# Antibody Fv mutations against a Pseudomonadota tail assembly chaperone

Target, a tail assembly chaperone from Pseudomonadota: MFKLDFSDTYPWPVEVALIDDKGKTKKTRFVAVFRRLNRHEVESLLDETKSGEIDDAEFCRRVVEDWKEVIDADGNPLQFSPQNLDAVIEIVPVAGCIVRSWFDSIAEGARKN

Starting Fv, with heavy (HC) and light (LC) chains each numbered sequentially: VH: QVQLQQSGGGLVQPGGSMKIFCAASGFKLSNNQMDWVRQSPEKGLEWVAEIQPKMMFSETYYAESVKGRFTITRDDSKSRMSLQMNSLRAEDTGIYYCSGLAKKEDYWGQGTTVTVSS VL: DIQLTQTPLSLPVSLGDQASISCRSSQSVENGFGFDKLHWYLQKPGQSPKLLIYKVSNRASGVPDRFSGSGSGTDFTLKISSVEAEDLGVYFCSQDVGPTTFGGGTKLEIK

The predicted pose of the binder on its target:
Amino acid sequence: MFKLDFSDTYPWPVEVALIDDKGKTKKTRFVAVFRRLNRHEVESLLDETKSGEIDDAEFCRRVVEDWKEVIDADGNPLQFSPQNLDAVIEIVPVAGCIVRSWFDSIAEGARKN
Amino acid sequence: QVQLQQSGGGLVQPGGSMKIFCAASGFKLSNNQMDWVRQSPEKGLEWVAEIQPKMMFSETYYAESVKGRFTITRDDSKSRMSLQMNSLRAEDTGIYYCSGLAKKEDYWGQGTTVTVSS
Amino acid sequence: DIQLTQTPLSLPVSLGDQASISCRSSQSVENGFGFDKLHWYLQKPGQSPKLLIYKVSNRASGVPDRFSGSGSGTDFTLKISSVEAEDLGVYFCSQDVGPTTFGGGTKLEIK
């Protein structure tokens, strides 16, 4: 049964591999809360991406509404805000990981014109 | 400002191989979708291959007529795209253009002639 | 693959005339997001092709107002309201909803 009461957002895991203080790869994850884009918005976003009009940081700002399981250096929850998103996506390779997770979330059909 | 300068090409025997190149200036190749399109009197314009921007994981796609024989690659350090063409056939003869899409316009190289003949 | 059929093959005109070029597709060019992915290119003599109109009716950067595109489904039209000498060349339609294909071209030439 298809029910038409979807929320405007949905949670999706983002996996990130970072180098820790000891030079070892640490795999970690958080949960992004993505905007549920309509067909027009998805088409526009894909067109802008293919034409080089937006970079990965701008992509993240457009699709990420919130997050869960993000902590600061002291182990305290880092609250979502546009400023905190900007800080987090400056960490290489976080922006790219979010973009990959977004493409995964909208199914493989979005990869083909 | 943006320019696509092509090189390579020439005469090659059927079954042979050739690599052609497209050098970009004025933008980073990895930011845009890039394509190879060929033109011949018999078939007109024919799309050959594409490579997606790095943000779309540099996915590649090929026309059925060249799949398995041609390979598109991008070398970001040299600002250069290439097309490796193997097992060439007479029907691959034509003028090969590289092209890129940017904000509501496109850019094309000057064309490179590939002739497959004995 | 989606075949694109252009008519006419050759279109002789006088400067200042209206010109109209048709492109018909063998199947719908609408993508999974509801957009018709039908484009027009101009190849002037001795030059590479250049994007003219994208997604049916959107003029590319720098394309004059005298060019307009229309259509839906499988029937599309490019119109030039008043032909100028710089408009001469071969016009191609293209679709990229599936693997990209081009129409056979329409040569716009002076009578």

All structures and effects on binding are a model's predictions, not measurements.

## HC K103S/LC F33V

This mutant scores below its parent, the starting design. In CDR-H3, serine trades lysine's packing against target E53 for a hydrogen bond. In CDR-L1, valine reaches target R39 and E43 but gives up the phenylalanine's hydrophobic contacts with V42, L46 and A110. Either mutation could be responsible.

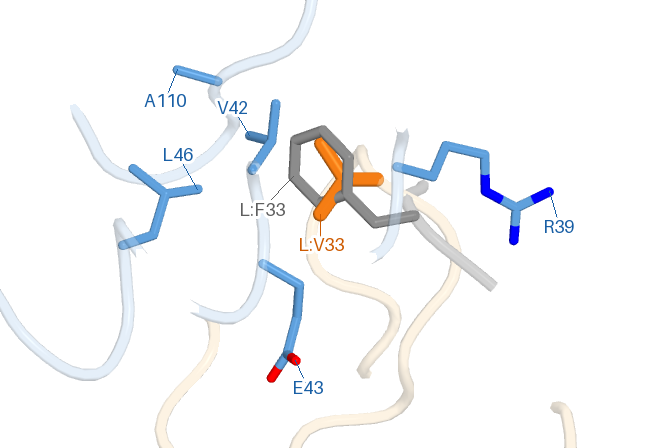
LC F33V near target R39, V42, E43, L46 and A110, with the old side chain gray, the new one orange and target residues blue. These views use one predicted model apiece and draw its polar contacts as dashes; the text goes by what most predictions agree on, which may be fewer bonds.

## LC D36N

Removing this CDR-L1 charge leaves the design level with the parent. Neither aspartate nor asparagine touches the target consistently, and a new backbone hydrogen bond between LC D96 and target N113 brings no evident benefit.

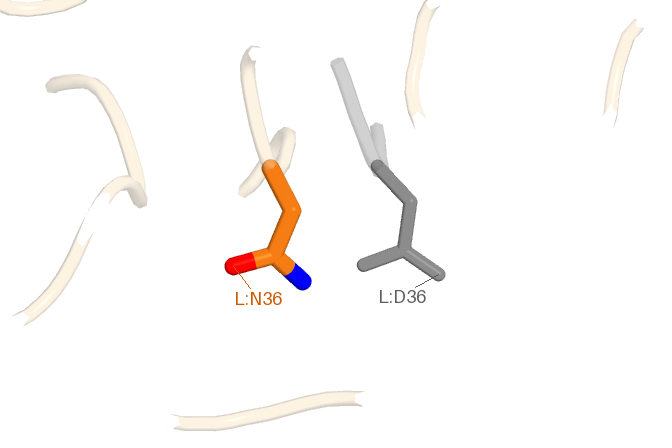
LC D36N, with no target residue near enough to draw.

## HC K103F/LC F33Y

The double mutant scores below the parent. HC F103 still lies against target E53, but without a complementary charge. LC Y33 keeps target R39 and V42 and adds E43, while leaving L46 and A110. A hydroxyl may suit that nonpolar patch poorly, though the two effects cannot be separated.

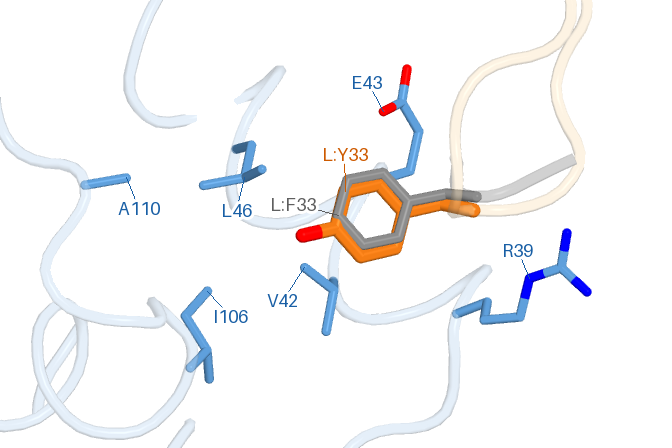
LC F33Y with target R39, V42, E43, L46 and A110.

## HC P53E/F57Y

These CDR-H2 mutations score far below the parent. Originally, HC P53 rests on target T49, and HC F57 on target V99 and R100. The mutant cannot be placed reliably, so contacts offer no explanation. Replacing a rigid proline with a charged residue could plausibly unsettle the loop.

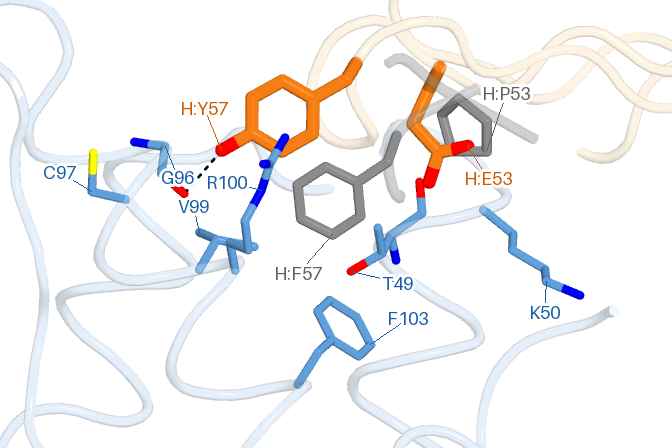
HC P53E/F57Y with target T49, K50, V99, R100 and F103.

## HC M56D/LC D96L

This pair scores below the parent. In CDR-H2, methionine lies across target T49, K50 and F103, whereas the short, charged aspartate only grazes F103. LC L96, in CDR-L3, gains just a slight touch on target N113. HC P53 and L101 also lose their contacts. Lost methionine packing is a likely, though unisolated, cause.

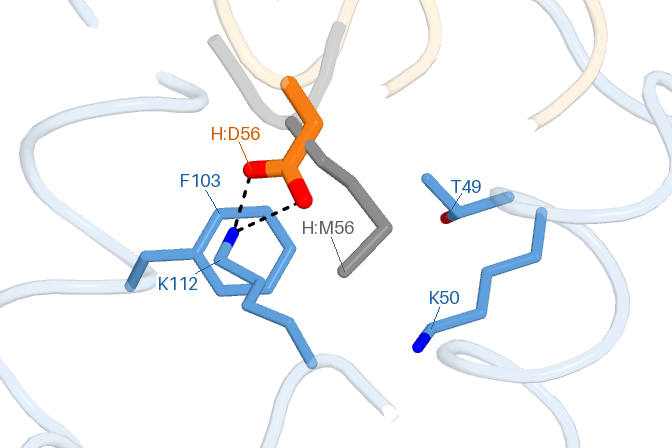
HC M56D with target T49, K50 and F103.

## HC Q33Y

Tyrosine at this CDR-H1 position scores about the same as the parent. It packs against target T49 and K50, and HC E59 gains a salt bridge to target R100. However, the hydrogen bonds from HC N31, N32 and Q33 to the target backbone at K50 to G52 disappear. Gains and losses seem to cancel.

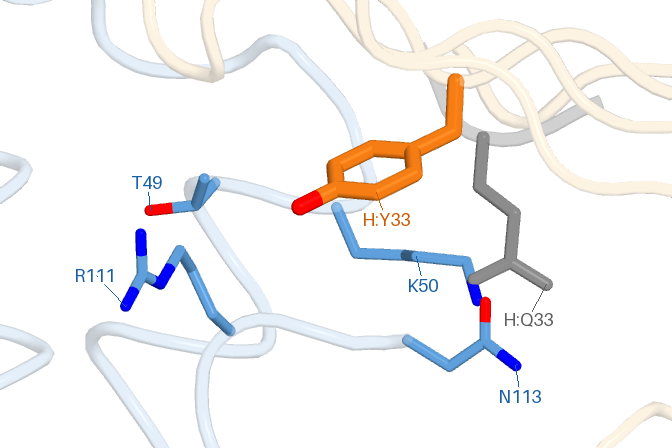
HC Q33Y with target T49, K50, R111 and N113.

## LC F35N

The mutant roughly ties with the parent. Phenylalanine in CDR-L1 lies against target H40 and E43, while asparagine hydrogen-bonds to E43. Although LC F33 also slips off target V42 and L46, this polar stretch of helix apparently accepts either an aromatic ring or an amide.

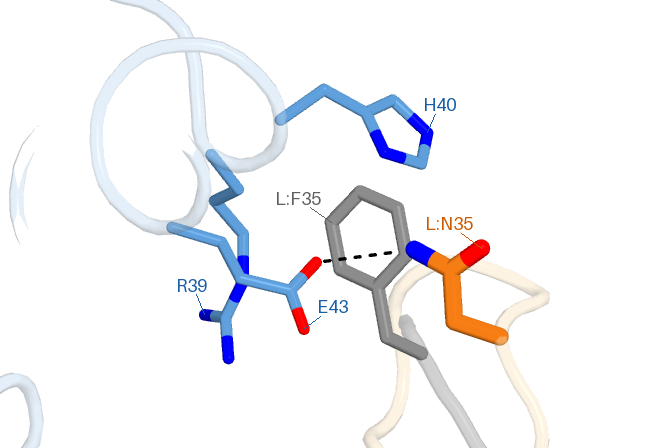
LC F35N with target R39, H40 and E43.

## HC A102V

This CDR-H3 mutation scores above the parent and is carried forward. Like alanine, valine only brushes target S51, but its neighbours change. HC K103 gains a backbone hydrogen bond to target S51, and HC K104 a salt bridge to target E53, while HC L101 loses its packing. The branched side chain may help by shaping the loop.

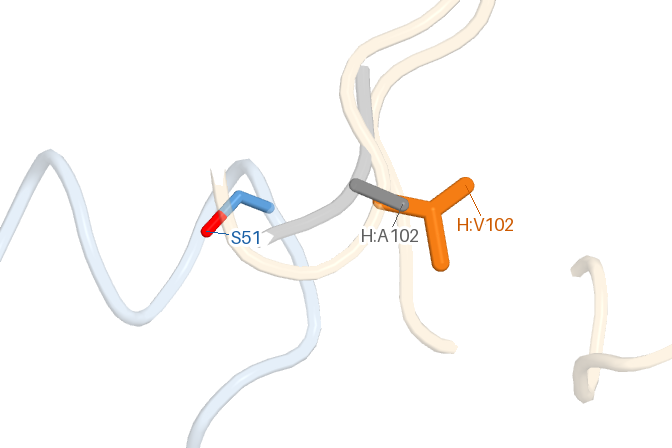
HC A102V beside target S51.

## LC F33L

Leucine scores above the parent and joins HC A102V. In this parent, phenylalanine touches target V42, L46, G109 and A110, whereas leucine settles on R39, V42 and E43. It may fit better along that helix, but contacts alone do not explain the gain, since tyrosine reached the same residues in a mutant that scored lower.

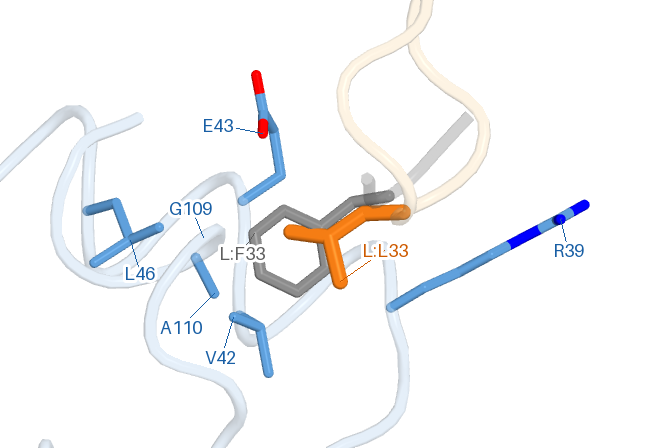
LC F33L with target R39, V42, E43, L46, G109 and A110.

## HC F57W

The larger ring scores on a par with the parent. Phenylalanine here touches only target R100, and tryptophan extends to V99 and F103. The site has room for the bulk, but the wider contact brings no predicted gain in binding.

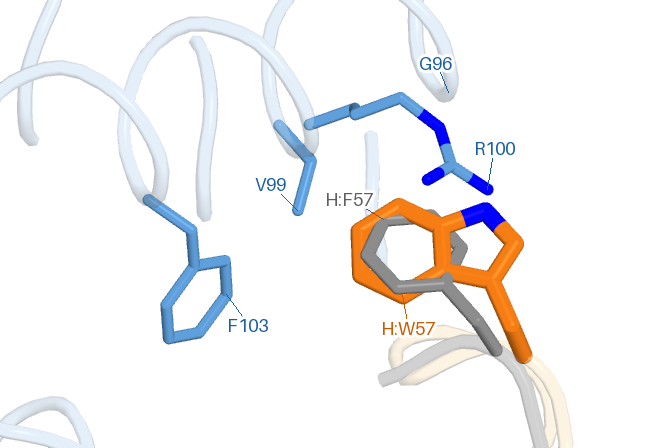
HC F57W with target G96, V99, R100 and F103.

## LC G34E

This CDR-L1 mutant scores below the parent. Glycine hardly reaches target R39, while glutamate packs against it and forms a salt bridge. The contacts therefore do not explain the drop. The loop may need glycine's backbone freedom more than it needs an ion pair.

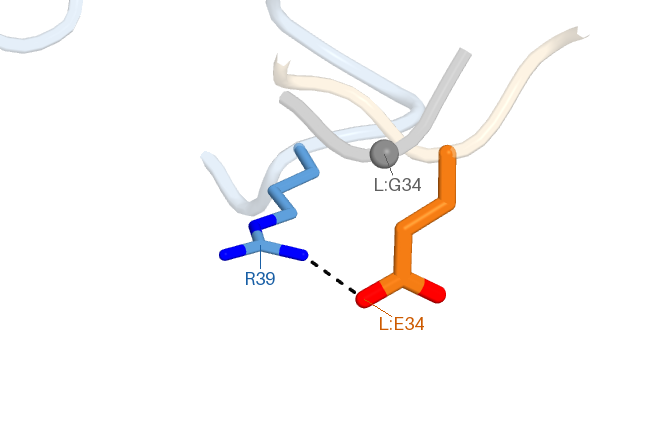
LC G34E beside target R39.

## LC L33K

Lysine scores below the leucine parent. It leaves target V42 and E43 and lies against R39 and H40, trading a hydrophobic contact for a probably unfavorable approach to arginine's positive charge. New salt bridges from HC E50 and E59 to target K112 and R111, respectively, do not compensate.

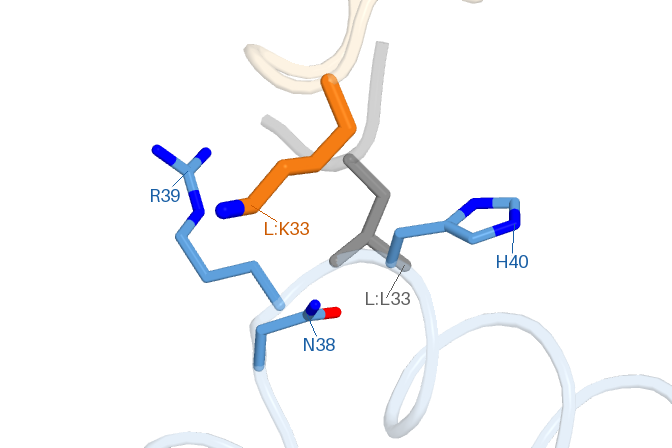
LC L33K with target N38, R39 and H40, the old binder superimposed on the new pose.

## HC P53V/F57L

Together these score below the parent. HC V53 keeps target T49 and adds K50, and HC L57 still meets target R100, so neither loses a partner. Proline's rigidity or the aromatic face against arginine may matter, but this mutant cannot tell them apart.

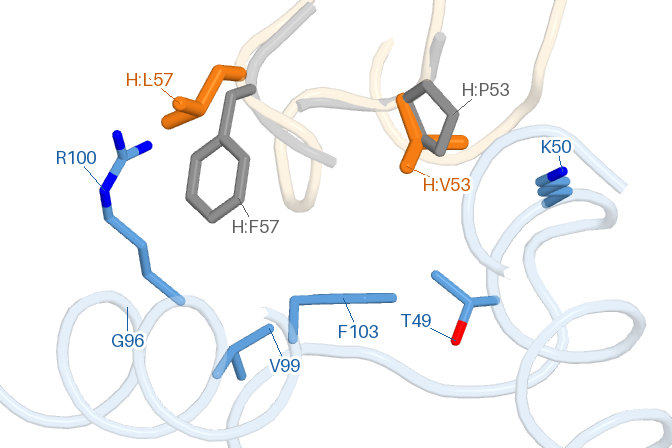
HC P53V/F57L with target T49, K50, V99, R100 and F103.

## HC M56A/LC F35N

The combination scores far below the parent. Alanine loses all the methionine's contacts with target T49, K50, F103 and R111. LC N35 keeps target E43 but loses R39 and H40, and LC L33 also leaves target R39. Because LC F35N alone was neutral, HC M56A is the likelier cause, although that comparison used an earlier parent.

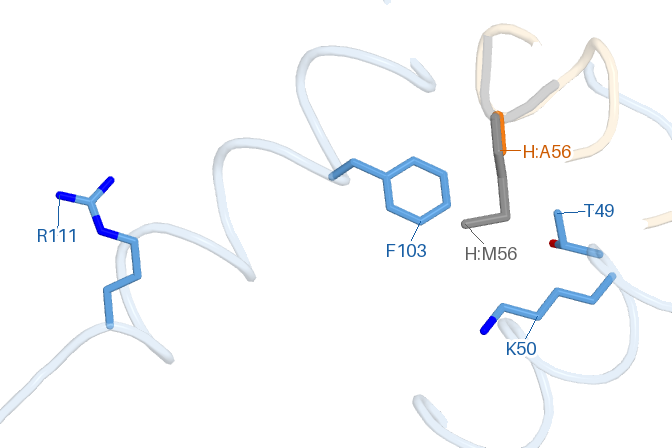
HC M56A with target T49, K50, F103 and R111.

## HC V102I/K104Y

This CDR-H3 pair scores below the parent. Isoleucine, like valine, only skims target S51. Tyrosine spreads over target D47, E48 and E53 but gives up lysine's salt bridge to E53. Such an acidic patch probably prefers a positive charge, though the isoleucine may also disturb the loop.

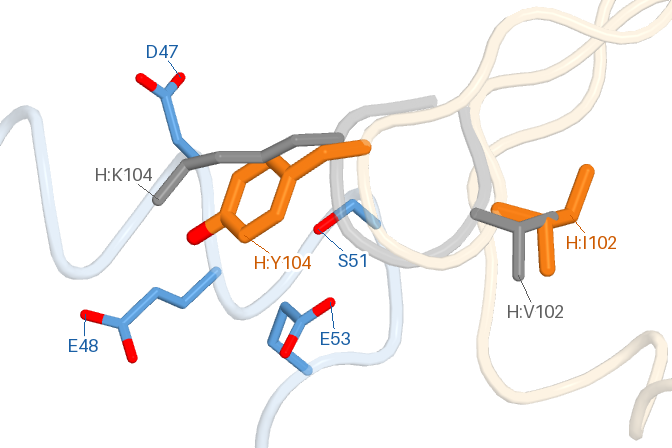
HC V102I/K104Y with target D47, E48, S51 and E53.

## HC M55L/LC G32F

This mutant scores above the parent and is kept. In CDR-H2, leucine preserves methionine's contacts with target T49, D55, D56, F59 and V99. In CDR-L1, where glycine made no lasting contact, phenylalanine covers target L46, G109 and A110, the patch vacated after LC F33L. HC F57 also regains target V99, and HC E59 pairs with target R111. Refilling the patch is a plausible explanation, but neither mutation is tested alone.

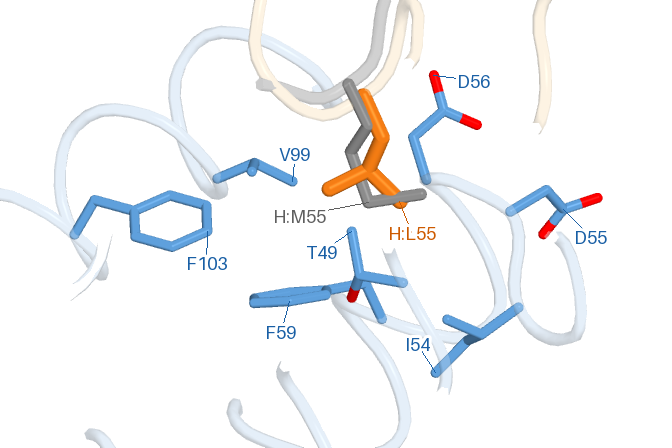
HC M55L with target T49, D55, D56, F59 and V99.

## The resulting design

The best design combines HC M55L/A102V with LC G32F/F33L. It scores far above the start, and its interface is predicted with confidence.

Final sequence: VH: QVQLQQSGGGLVQPGGSMKIFCAASGFKLSNNQMDWVRQSPEKGLEWVAEIQPKLMFSETYYAESVKGRFTITRDDSKSRMSLQMNSLRAEDTGIYYCSGLVKKEDYWGQGTTVTVSS VL: DIQLTQTPLSLPVSLGDQASISCRSSQSVENFLGFDKLHWYLQKPGQSPKLLIYKVSNRASGVPDRFSGSGSGTDFTLKISSVEAEDLGVYFCSQDVGPTTFGGGTKLEIK

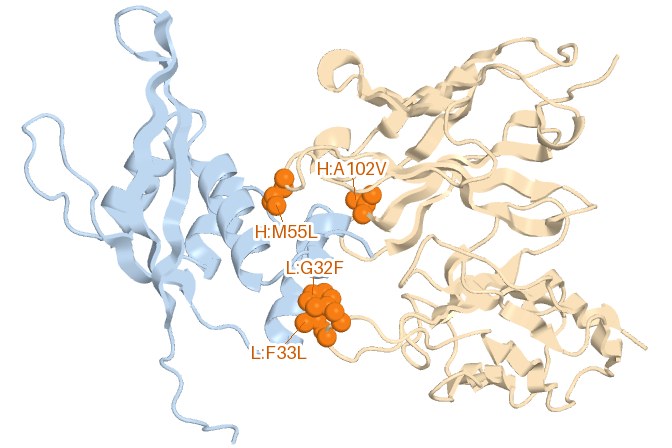
The final complex, with the target pale blue, the binder pale orange and side chains that differ from the start as orange spheres.

## What the predictions favor

The predictions favor hydrophobic packing from CDR-H2 and CDR-L1. Leucine or methionine at HC 55 reaches target T49, F59 and V99, and the long HC M56 spans target T49, K50 and F103. Phenylalanine or tryptophan suits HC 57, against target V99 and R100. Leucine is preferred at LC 33, beside target V42, with phenylalanine at LC 32 covering target L46, G109 and A110. LC 35 tolerates an aromatic or an amide.

Polar contacts complete the modelled interface. HC N31, N32 and Q33 bond to the target backbone from K50 to G52, and valine at HC 102 appears to position HC K103 and K104 at target S51 and E53. LC N31, K37 and K55 engage target E43, with the last also reaching target D47. HC E50 and E59 meet target K112 and R111.

The predictions argue against lysine at LC 33 and glutamate in place of LC G34. Less certainly, because the evidence comes from paired mutations, they discourage shortening HC M56, replacing HC P53 or removing the CDR-H3 lysines. An added contact, even a salt bridge, does not by itself improve predicted binding.